# Design review: a nanobody against a bacterial HD domain-containing protein

The target is a bacterial HD domain-containing protein: MIPETQTQSRPLSPRFAHALTYAFHLHQHQLRKGSSVPYISHLMSVAALVLEDGGNEDAAIAALLHDAIEDQGGNATRNEIRKQFGDAVLRIVDACTESDETPKPSWKERKLRAIAQLQQAEPAIQRVILADKLHNLRCIWTDWQRQGDRVWQRFNASPADILWFYRACLDAVGDRFSSPMLIELRTLLTNLENSLDNLRGCLKSIACNVKHSEIPPSPP

The starting nanobody, numbered sequentially, is: QVQLVESGGGSVQAGGSLRLSCVASGDTSNIFIYGWFRQAPGKEREGVAALSVSYGLTYYADSVKGRFTVSLDNAKNTVYLQMNSLKPEDTALYYCAAFERVGGSYTVEDAIVYWGQGTQVTVSA

A model of the two together, with the target as the first chain:
């Protein structure tokens, strides 16, 4: 019997199909933020990334369910996940769920806590969280190429803060495992960081009138 | 095509405040930066402030930093320049500009630039 913690390619059991059906039921009326794309698209993509990265069935099921507690029912959903899929799945989903404390800490404090938790997390949890980040970053990059800076309007934090958080997550994991997922995540993040730096240069150029001769004079 | 109409200029004594408005009309979907420029009599036009449409990032000329604030109301397609602690040196014709991206380019060099007519600001000693 191969230990469930080892990375290997194996056929999925009907248990995965049950999890997919459950995730669909929970999220069937939910859309991706700022779009008409069904939320299940995100969940299926994160699960696919986890499997392609060598995650086991528990991690893939957790990927399908990683937003279920936060978005769709809190403790009732948490109890159902434990009942249907077991403690190993629940442990990973819990790690993807922000605590609900009062008063709510600032955005920055919550992200610093998330980064510290990610740094200390077991590899299966790191894989799911990074797959979630990669899928979100893919969507941002694709949308940025079509919409430019308007893509950022759907977020509660500044683009610089969002990119900082993604970079900090990569740094927290470090080189603990090598995968195509991490290479792609670094590449996309670098592309977006460079785009932000270019925009800052444009703003400075305009405000400091560095290329004055290229801006037409006003008509009389 | 984008049209820009400034308003809010006027005369004020040193230390006073004014708020300029710039209403953008037409197809603004590809505007990525708004800027404020000014031109004093006998001087070349100079940049004052710039704002990114989506990020809310801003940049200011050193001469106005800490005194002027640029902002955008997307619902009204209106760019504001709040000018506080005004000095006689701020006397100028103030222009709004909109920078439209061309294709996938987000550079000032490649942008189509739209200009308003300008609004006069006069600051008395």
């Amino acid at each position: 019997m191969i230990p469930e913690t080892q990375t290997q390619s194996r056929p999925l059991s009907p248990r995965f199909a049950h999890a997919l059906t459950y995730a669909f039921h929970l999220h069937q009326h939910q859309l991706r933020k700022g779009s008409s794309v069904p939320y299940i698209s995100h969940l299926m993509s994160v699960a696919a990334l986890v499997l392609e990265d060598g995650g086991n069935e528990d991690a893939a099921i957790a990927a399908l369910l990683h937003d279920a507690i936060e978005d769709q029912g809190g403790n009732a959903t948490r109890n159902e996940i434990r009942k249907q899929f077991g403690d190993a799945v629940l442990r990973i989903v819990d790690a993807c769920t922000e605590s609900d404390e009062t008063p709510k800490p600032s955005w920055k404090e919550r992200k610093l806590r998330a980064i510290a938790q990610l740094q200390q997390a077991e590899p299966a949890i790191q894989r799911v969280i990074l797959a979630d980040k990669l899928h979100n970053l893919r969507c941002i990059w694709t949308d940025w190429q079509r919409q430019g800076d308007r893509v950022w309007q759907r977020f509660n934090a500044s683009p610089a803060d969002i990119l900082w958080f993604y970079r900090a997550c990569l740094d927290a994991v470090g080189d603990r495992f090598s995968s195509p997922m991490l290479i792609e995540l670094r590449t996309l993040l670098t592309n977006l960081e460079n785009s932000l730096d270019n925009l800052r240069g444009c703003l400075k150029s305009i405000a400091c009138n560095v290329k004055h001769s290229e801006i037409p004079p006003s008509p009389p | 095509q984008v049209q820009l109409v400034e308003s809010g200029g006027g005369s004020v004594q040193a230390g006073g405040s004014l708020r300029l408005s710039c209403v953008a009309s037409g197809d603004t979907s590809n505007i990525f930066i708004y800027g404020w420029f000014r031109q004093a009599p006998g001087k070349e036009r100079e940049g004052v402030a710039a704002l990114s449409v989506s990020y809310g990032l801003t940049y200011y000329a050193d001469s106005v930093k800490g005194r002027f604030t640029v902002s955008l109301d997307n619902a009204k397609n209106t760019v504001y320049l709040q000018m506080n602690s005004l000095k006689p040196e701020d006397t100028a014709l103030y222009y709004c500009a909109a920078f439209e991206r061309v294709g996938g380019s987000y550079t000032v060099e490649d942008a189509i630039v739209y200009w308003g007519q300008g609004t006069q600001v006069t600051v008395s000693a």

All structures here, and all judgments of stronger, weaker or unchanged binding, are computed rather than measured.

## 1. S54Y

Binder S54, in CDR2, rests against target D149 and R150 and hydrogen-bonds to their backbone. By the model's reckoning, the S54Y mutant binds more strongly than the starting design, and it becomes the incumbent.

Y54 gives up those bonds, keeps both neighbors and reaches target Q153. Contacts also change in all three CDRs, so the gain need not come from the ring itself.

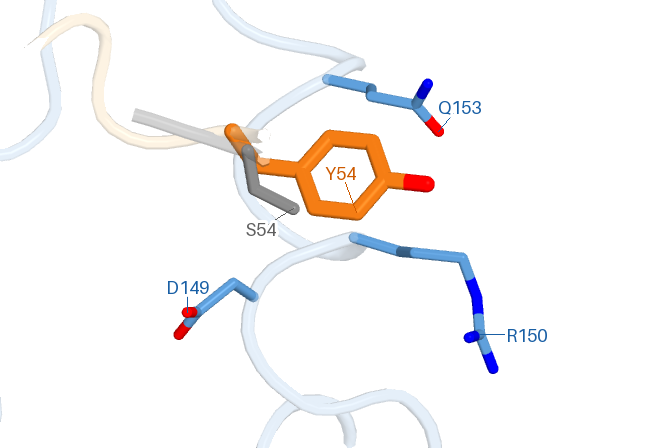
S54Y beside target D149, R150 and Q153, with the old side chain gray, the new one orange and target residues blue. Each close-up shows one of several predicted models, with close polar atoms joined by dashes; the text follows the consensus of the predictions, so the two can differ.

## 2. G35R

Binder G35, in CDR1, only grazes target I206. The predicted effect of G35R on binding is strongly detrimental, and the incumbent stays.

The model finds no reliable placement for the mutant. There is probably too little room by this hydrophobic residue for a long, charged side chain.

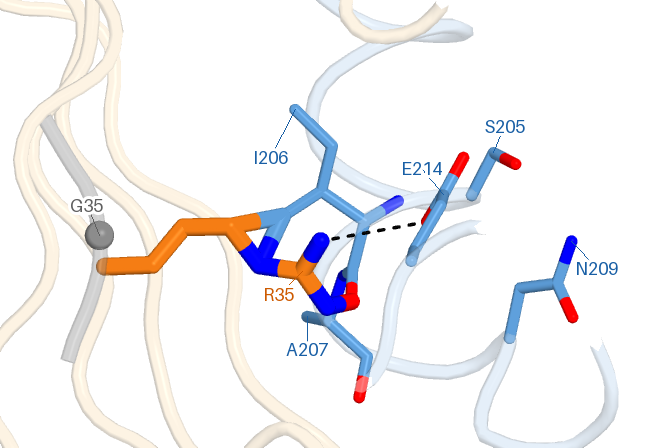
G35R with target S205, I206, A207, N209 and E214.

## 3. S52N

Binder S52, in CDR2, sits against target L199 and L203. The model suggests that S52N hinders recognition of the target, so serine stays.

The bound arrangement is uncertain. A larger polar amide may be hard to bury against leucines, whose side chains offer no hydrogen bonds.

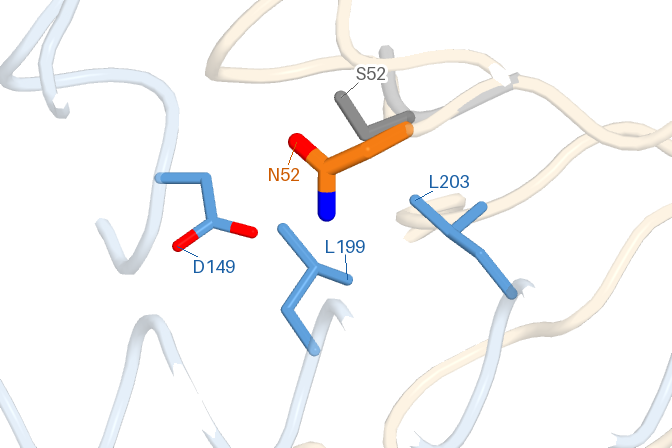
S52N, laid onto the incumbent's pose, with target D149, L199 and L203.

## 4. S29Y/S52I

Binder S29, in CDR1, hydrogen-bonds through its backbone to target R150, while binder S52 meets target L199 and L203. For S29Y/S52I, the predicted outcome is a large loss of affinity, and neither edit is kept.

No dependable pose emerges. As with asparagine, crowding at position 52 is plausible, but S29Y could also be responsible.

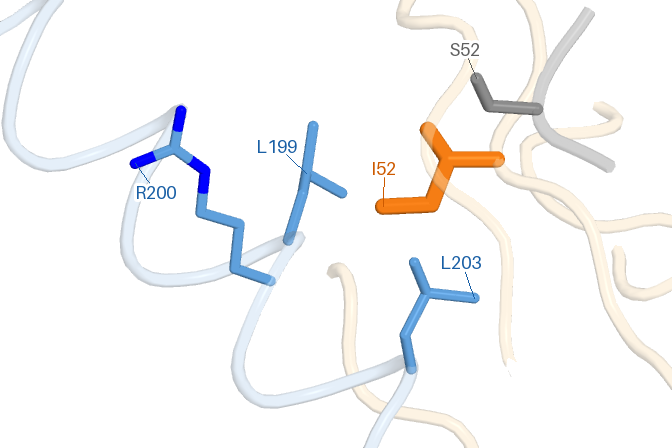
S52I with target L199, R200 and L203.

## 5. V108L

Binder V108, in CDR3, touches target C202, I206 and E214. Built into the incumbent, V108L is predicted to tighten binding and is carried forward.

L108 keeps target C202 and I206 and leaves E214. Leucine may fit better than valine, which branches close to the backbone, though the contacts alone do not explain the gain.

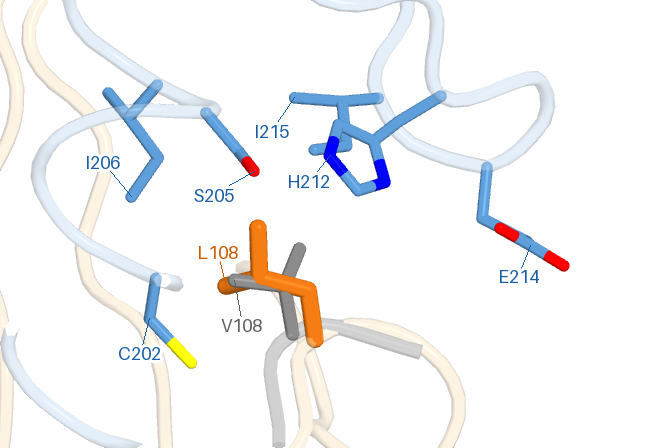
V108L with target residues including C202, S205, I206 and E214.

## 6. S29R/Y55I

Binder S29 now only brushes target R150. Binder Y55, in CDR2, lies among target D149, W152, P159, L196 and L199, hydrogen-bonding to D149 and W152. By the model's reckoning, S29R/Y55I is a far stronger binder, and it becomes the incumbent.

The R29 backbone bonds to target R150. I55 loses tyrosine's hydrogen bonds and its contact with target L196 but retains the other neighbors. In CDR3, R101 gains bonds to the backbone of target W144 and Q145, and Y106 reaches target L199. A compact hydrophobe may suit the largely nonpolar pocket around position 55, but neither edit can be credited alone.

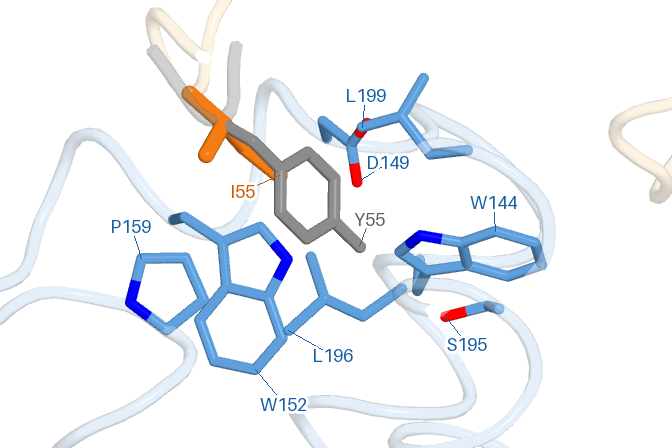
Y55I with target residues including D149, W152, P159, L196 and L199.

## 7. I55W

Binder I55 nestles among target D149, W152, P159 and L199. The computed effect of I55W on binding is strongly detrimental, so isoleucine stays.

W55 hydrogen-bonds to target D149 and extends to L163 and L196. However, binder R101 and Y106 lose their bonds to the target backbone. The bulky ring may fill the pocket at the expense of CDR3's fit.

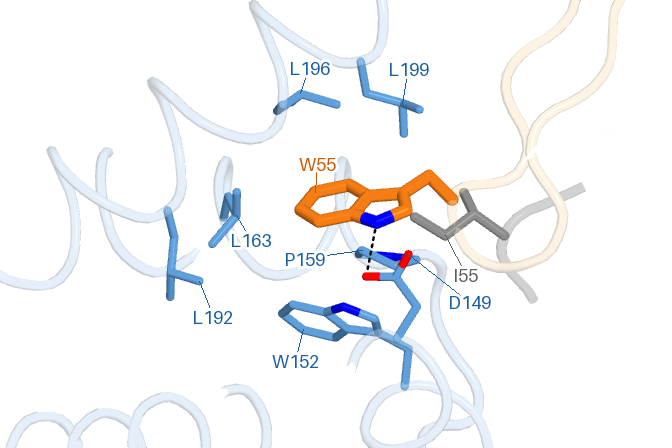
I55W with target residues including D149, W152, P159, L163 and L196.

## 8. T107S

Binder T107, in CDR3, makes glancing contact with target C202. The model suggests that T107S has little effect on recognition, and the incumbent stays.

S107 is equally peripheral, so the missing methyl group probably matters little. Binder I55 loses contact with target L199, and binder R101 its bond to target W144, without evident cost.

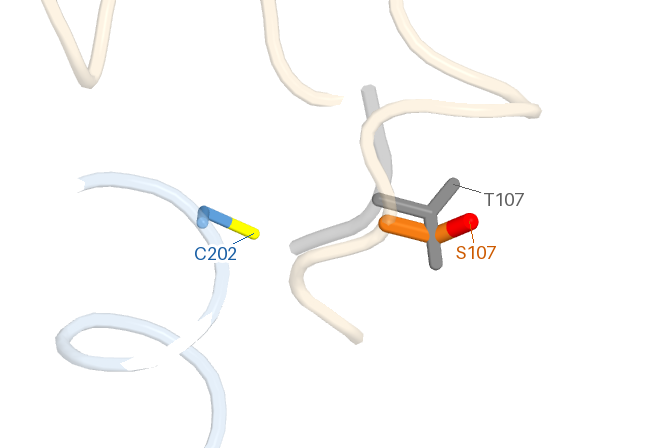
T107S with target C202.

## 9. A50M

Binder A50, in CDR2, lies against target L203 and I206. For A50M, the prediction is a large loss of affinity, and the edit is dropped.

M50 touches target L203 and A207, and the nanobody shifts. Binder I33 parts from target C202, and binder S52 from target L203. The longer side chain probably pushes a closely fitted surface out of register.

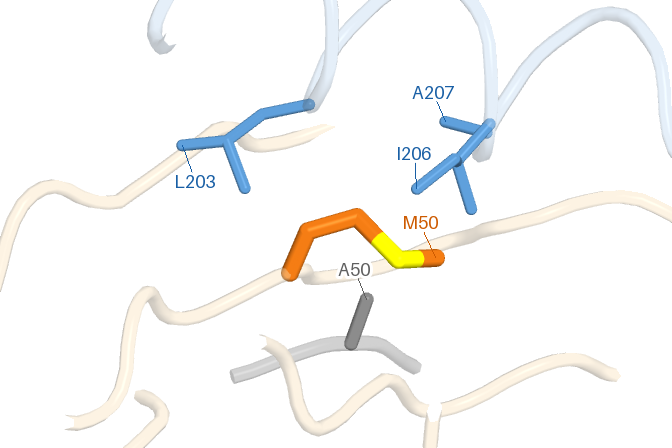
A50M with target L203, I206 and A207.

## 10. I31T

Binder I31, in CDR1, has no consistent contact with the target. Introduced into the incumbent, I31T is predicted to leave binding about the same, and it is not kept.

T31 also stays clear of the target, which may explain the tolerance. Framework contacts with target N209, S218 and P219 disappear with no clear penalty.

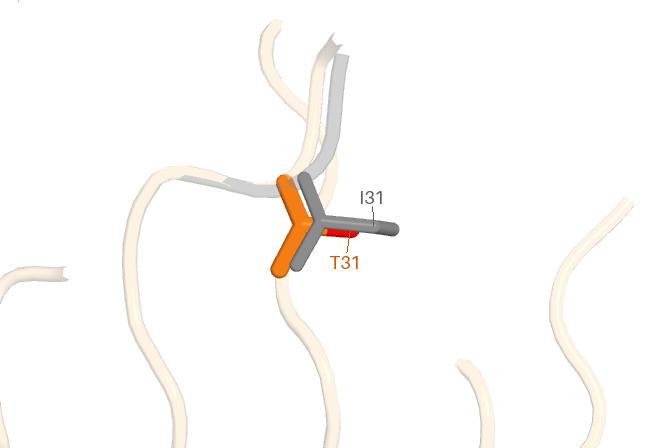
I31T, with no target residue near enough to draw.

## 11. I33Y

Binder I33, in CDR1, contacts target L199, C202, L203 and I206 along one helix face. By the model's reckoning, the I33Y mutant binds more weakly than the incumbent, which stays.

Y33 has the same neighbors, but binder F32 loses target L199, and hydrogen bonds from binder R45 and R101 are lost while CDR2 gains contacts. The larger ring may fit this hydrophobic face less snugly.

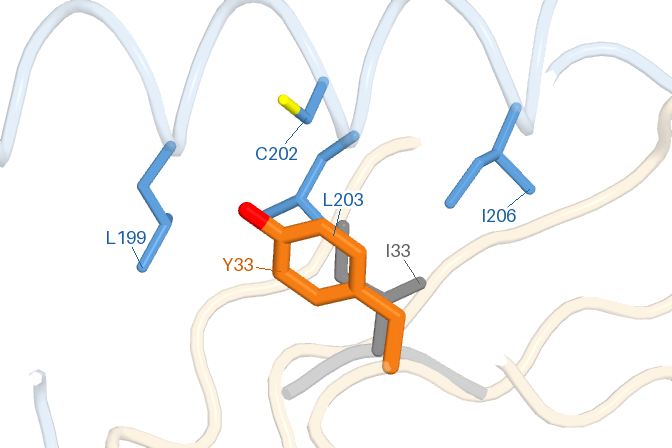
I33Y with target L199, C202, L203 and I206.

## 12. Y54G

Binder Y54 leans on target D149, R150 and Q153. The modelled effect of Y54G on binding is roughly neutral, and tyrosine stays.

G54 hydrogen-bonds through its backbone to target Q153, perhaps offsetting the lost packing. The ring appears dispensable in this background. Tyrosine and glycine both reach Q153, which the original serine does not.

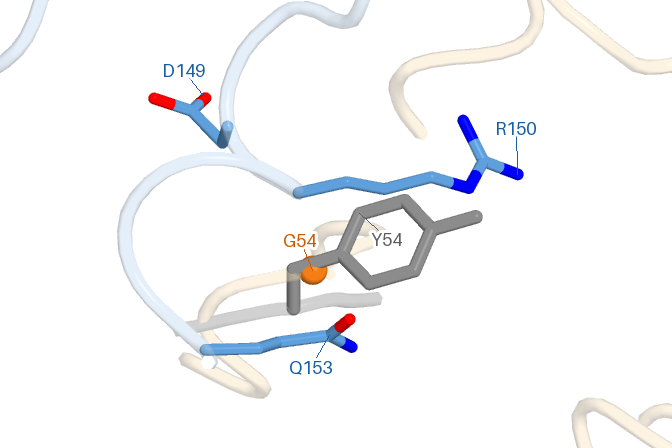
Y54G with target D149, R150 and Q153.

## 13. I55N/R101A

Binder I55 contacts target D149, W152, P159 and L199. Binder R101 touches target G148 and bonds to the backbone of W144 and Q145. The model suggests that I55N/R101A severely hinders recognition, and both edits are dropped.

N55 retains only target P159, A101 makes no lasting contact, and binder Y106 loses its hold on target D149. Lost hydrophobic packing and lost hydrogen bonds could each contribute, and their shares cannot be separated.

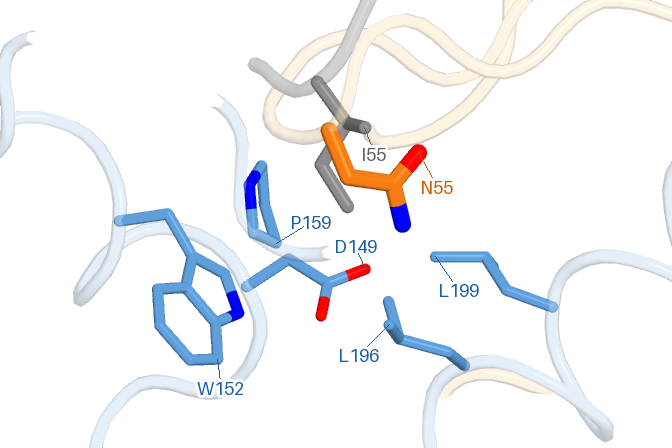
I55N with target D149, W152, P159, L196 and L199.

## 14. A111L

Binder A111, in CDR3, just reaches target P216. For A111L, the predicted outcome is essentially unchanged affinity, so alanine stays.

L111 only skims target C202 and P216, probably burying little extra surface. Binder R101 loses its bonds to the target backbone, but gains elsewhere, including a bond from binder Y54 to target R150, may compensate.

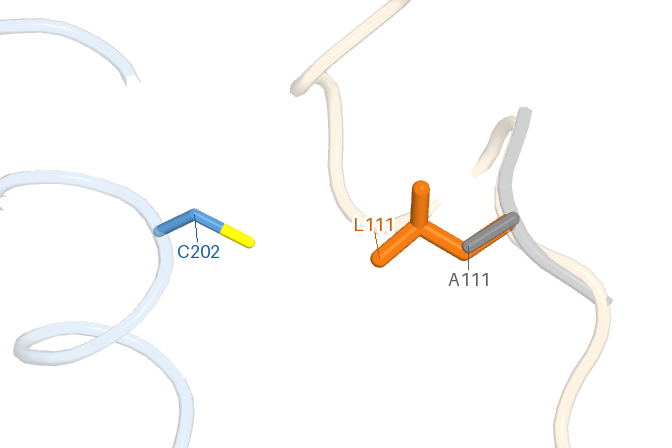
A111L with target C202.

## 15. L108N

Binder L108 rests on target C202 and I206. Placed in the incumbent, L108N is predicted to roughly preserve binding, and leucine stays.

N108 instead hydrogen-bonds to target S205, which may replace the lost packing. The site seems to accept either chemistry, and both residues branch farther from the backbone than valine does.

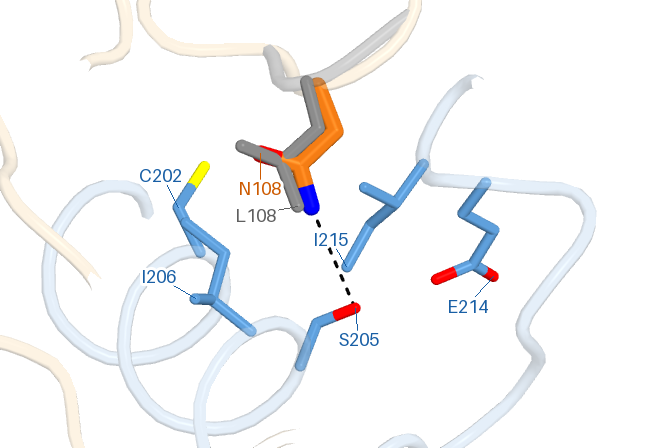
L108N with target C202, S205, I206, E214 and I215.

## The resulting design

The best design carries S29R/S54Y/Y55I/V108L. It is predicted to bind far better than the start, with a confidently modelled interface.

Its sequence is: QVQLVESGGGSVQAGGSLRLSCVASGDTRNIFIYGWFRQAPGKEREGVAALSVYIGLTYYADSVKGRFTVSLDNAKNTVYLQMNSLKPEDTALYYCAAFERVGGSYTLEDAIVYWGQGTQVTVSA

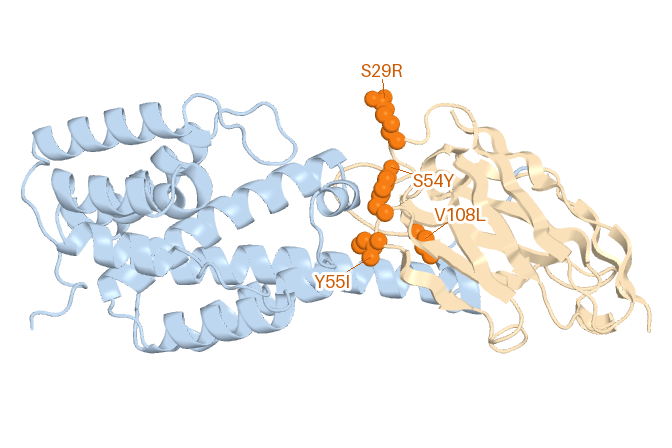
The final complex, with the target pale blue, the binder pale orange and the side chains that differ from the start as orange spheres.

## What this target wants

The predictions favor a close fit against the target's hydrophobic helix face at L199, C202, L203 and I206. The binder covers it with aliphatic I33 and small A50 and S52, supported by F32, F37, L57, Y59 and F99. Position 108 can offer either leucine for packing or asparagine for hydrogen bonding.

At the target pocket around W152 and P159, the favored design places a compact hydrophobe, binder I55, which arrives together with R29. Nearby, binder R101 and Y106 hydrogen-bond to target W144, Q145 and D149, although R101's bonds can lapse without a predicted penalty. Binder position 54 accepts tyrosine or glycine, and the edits tried at 31, 107 and 111 make little difference.

The predictions disfavor added bulk at binder positions 33, 35, 50 and 52, tryptophan at 55, and a polar asparagine at 55 combined with the loss of R101.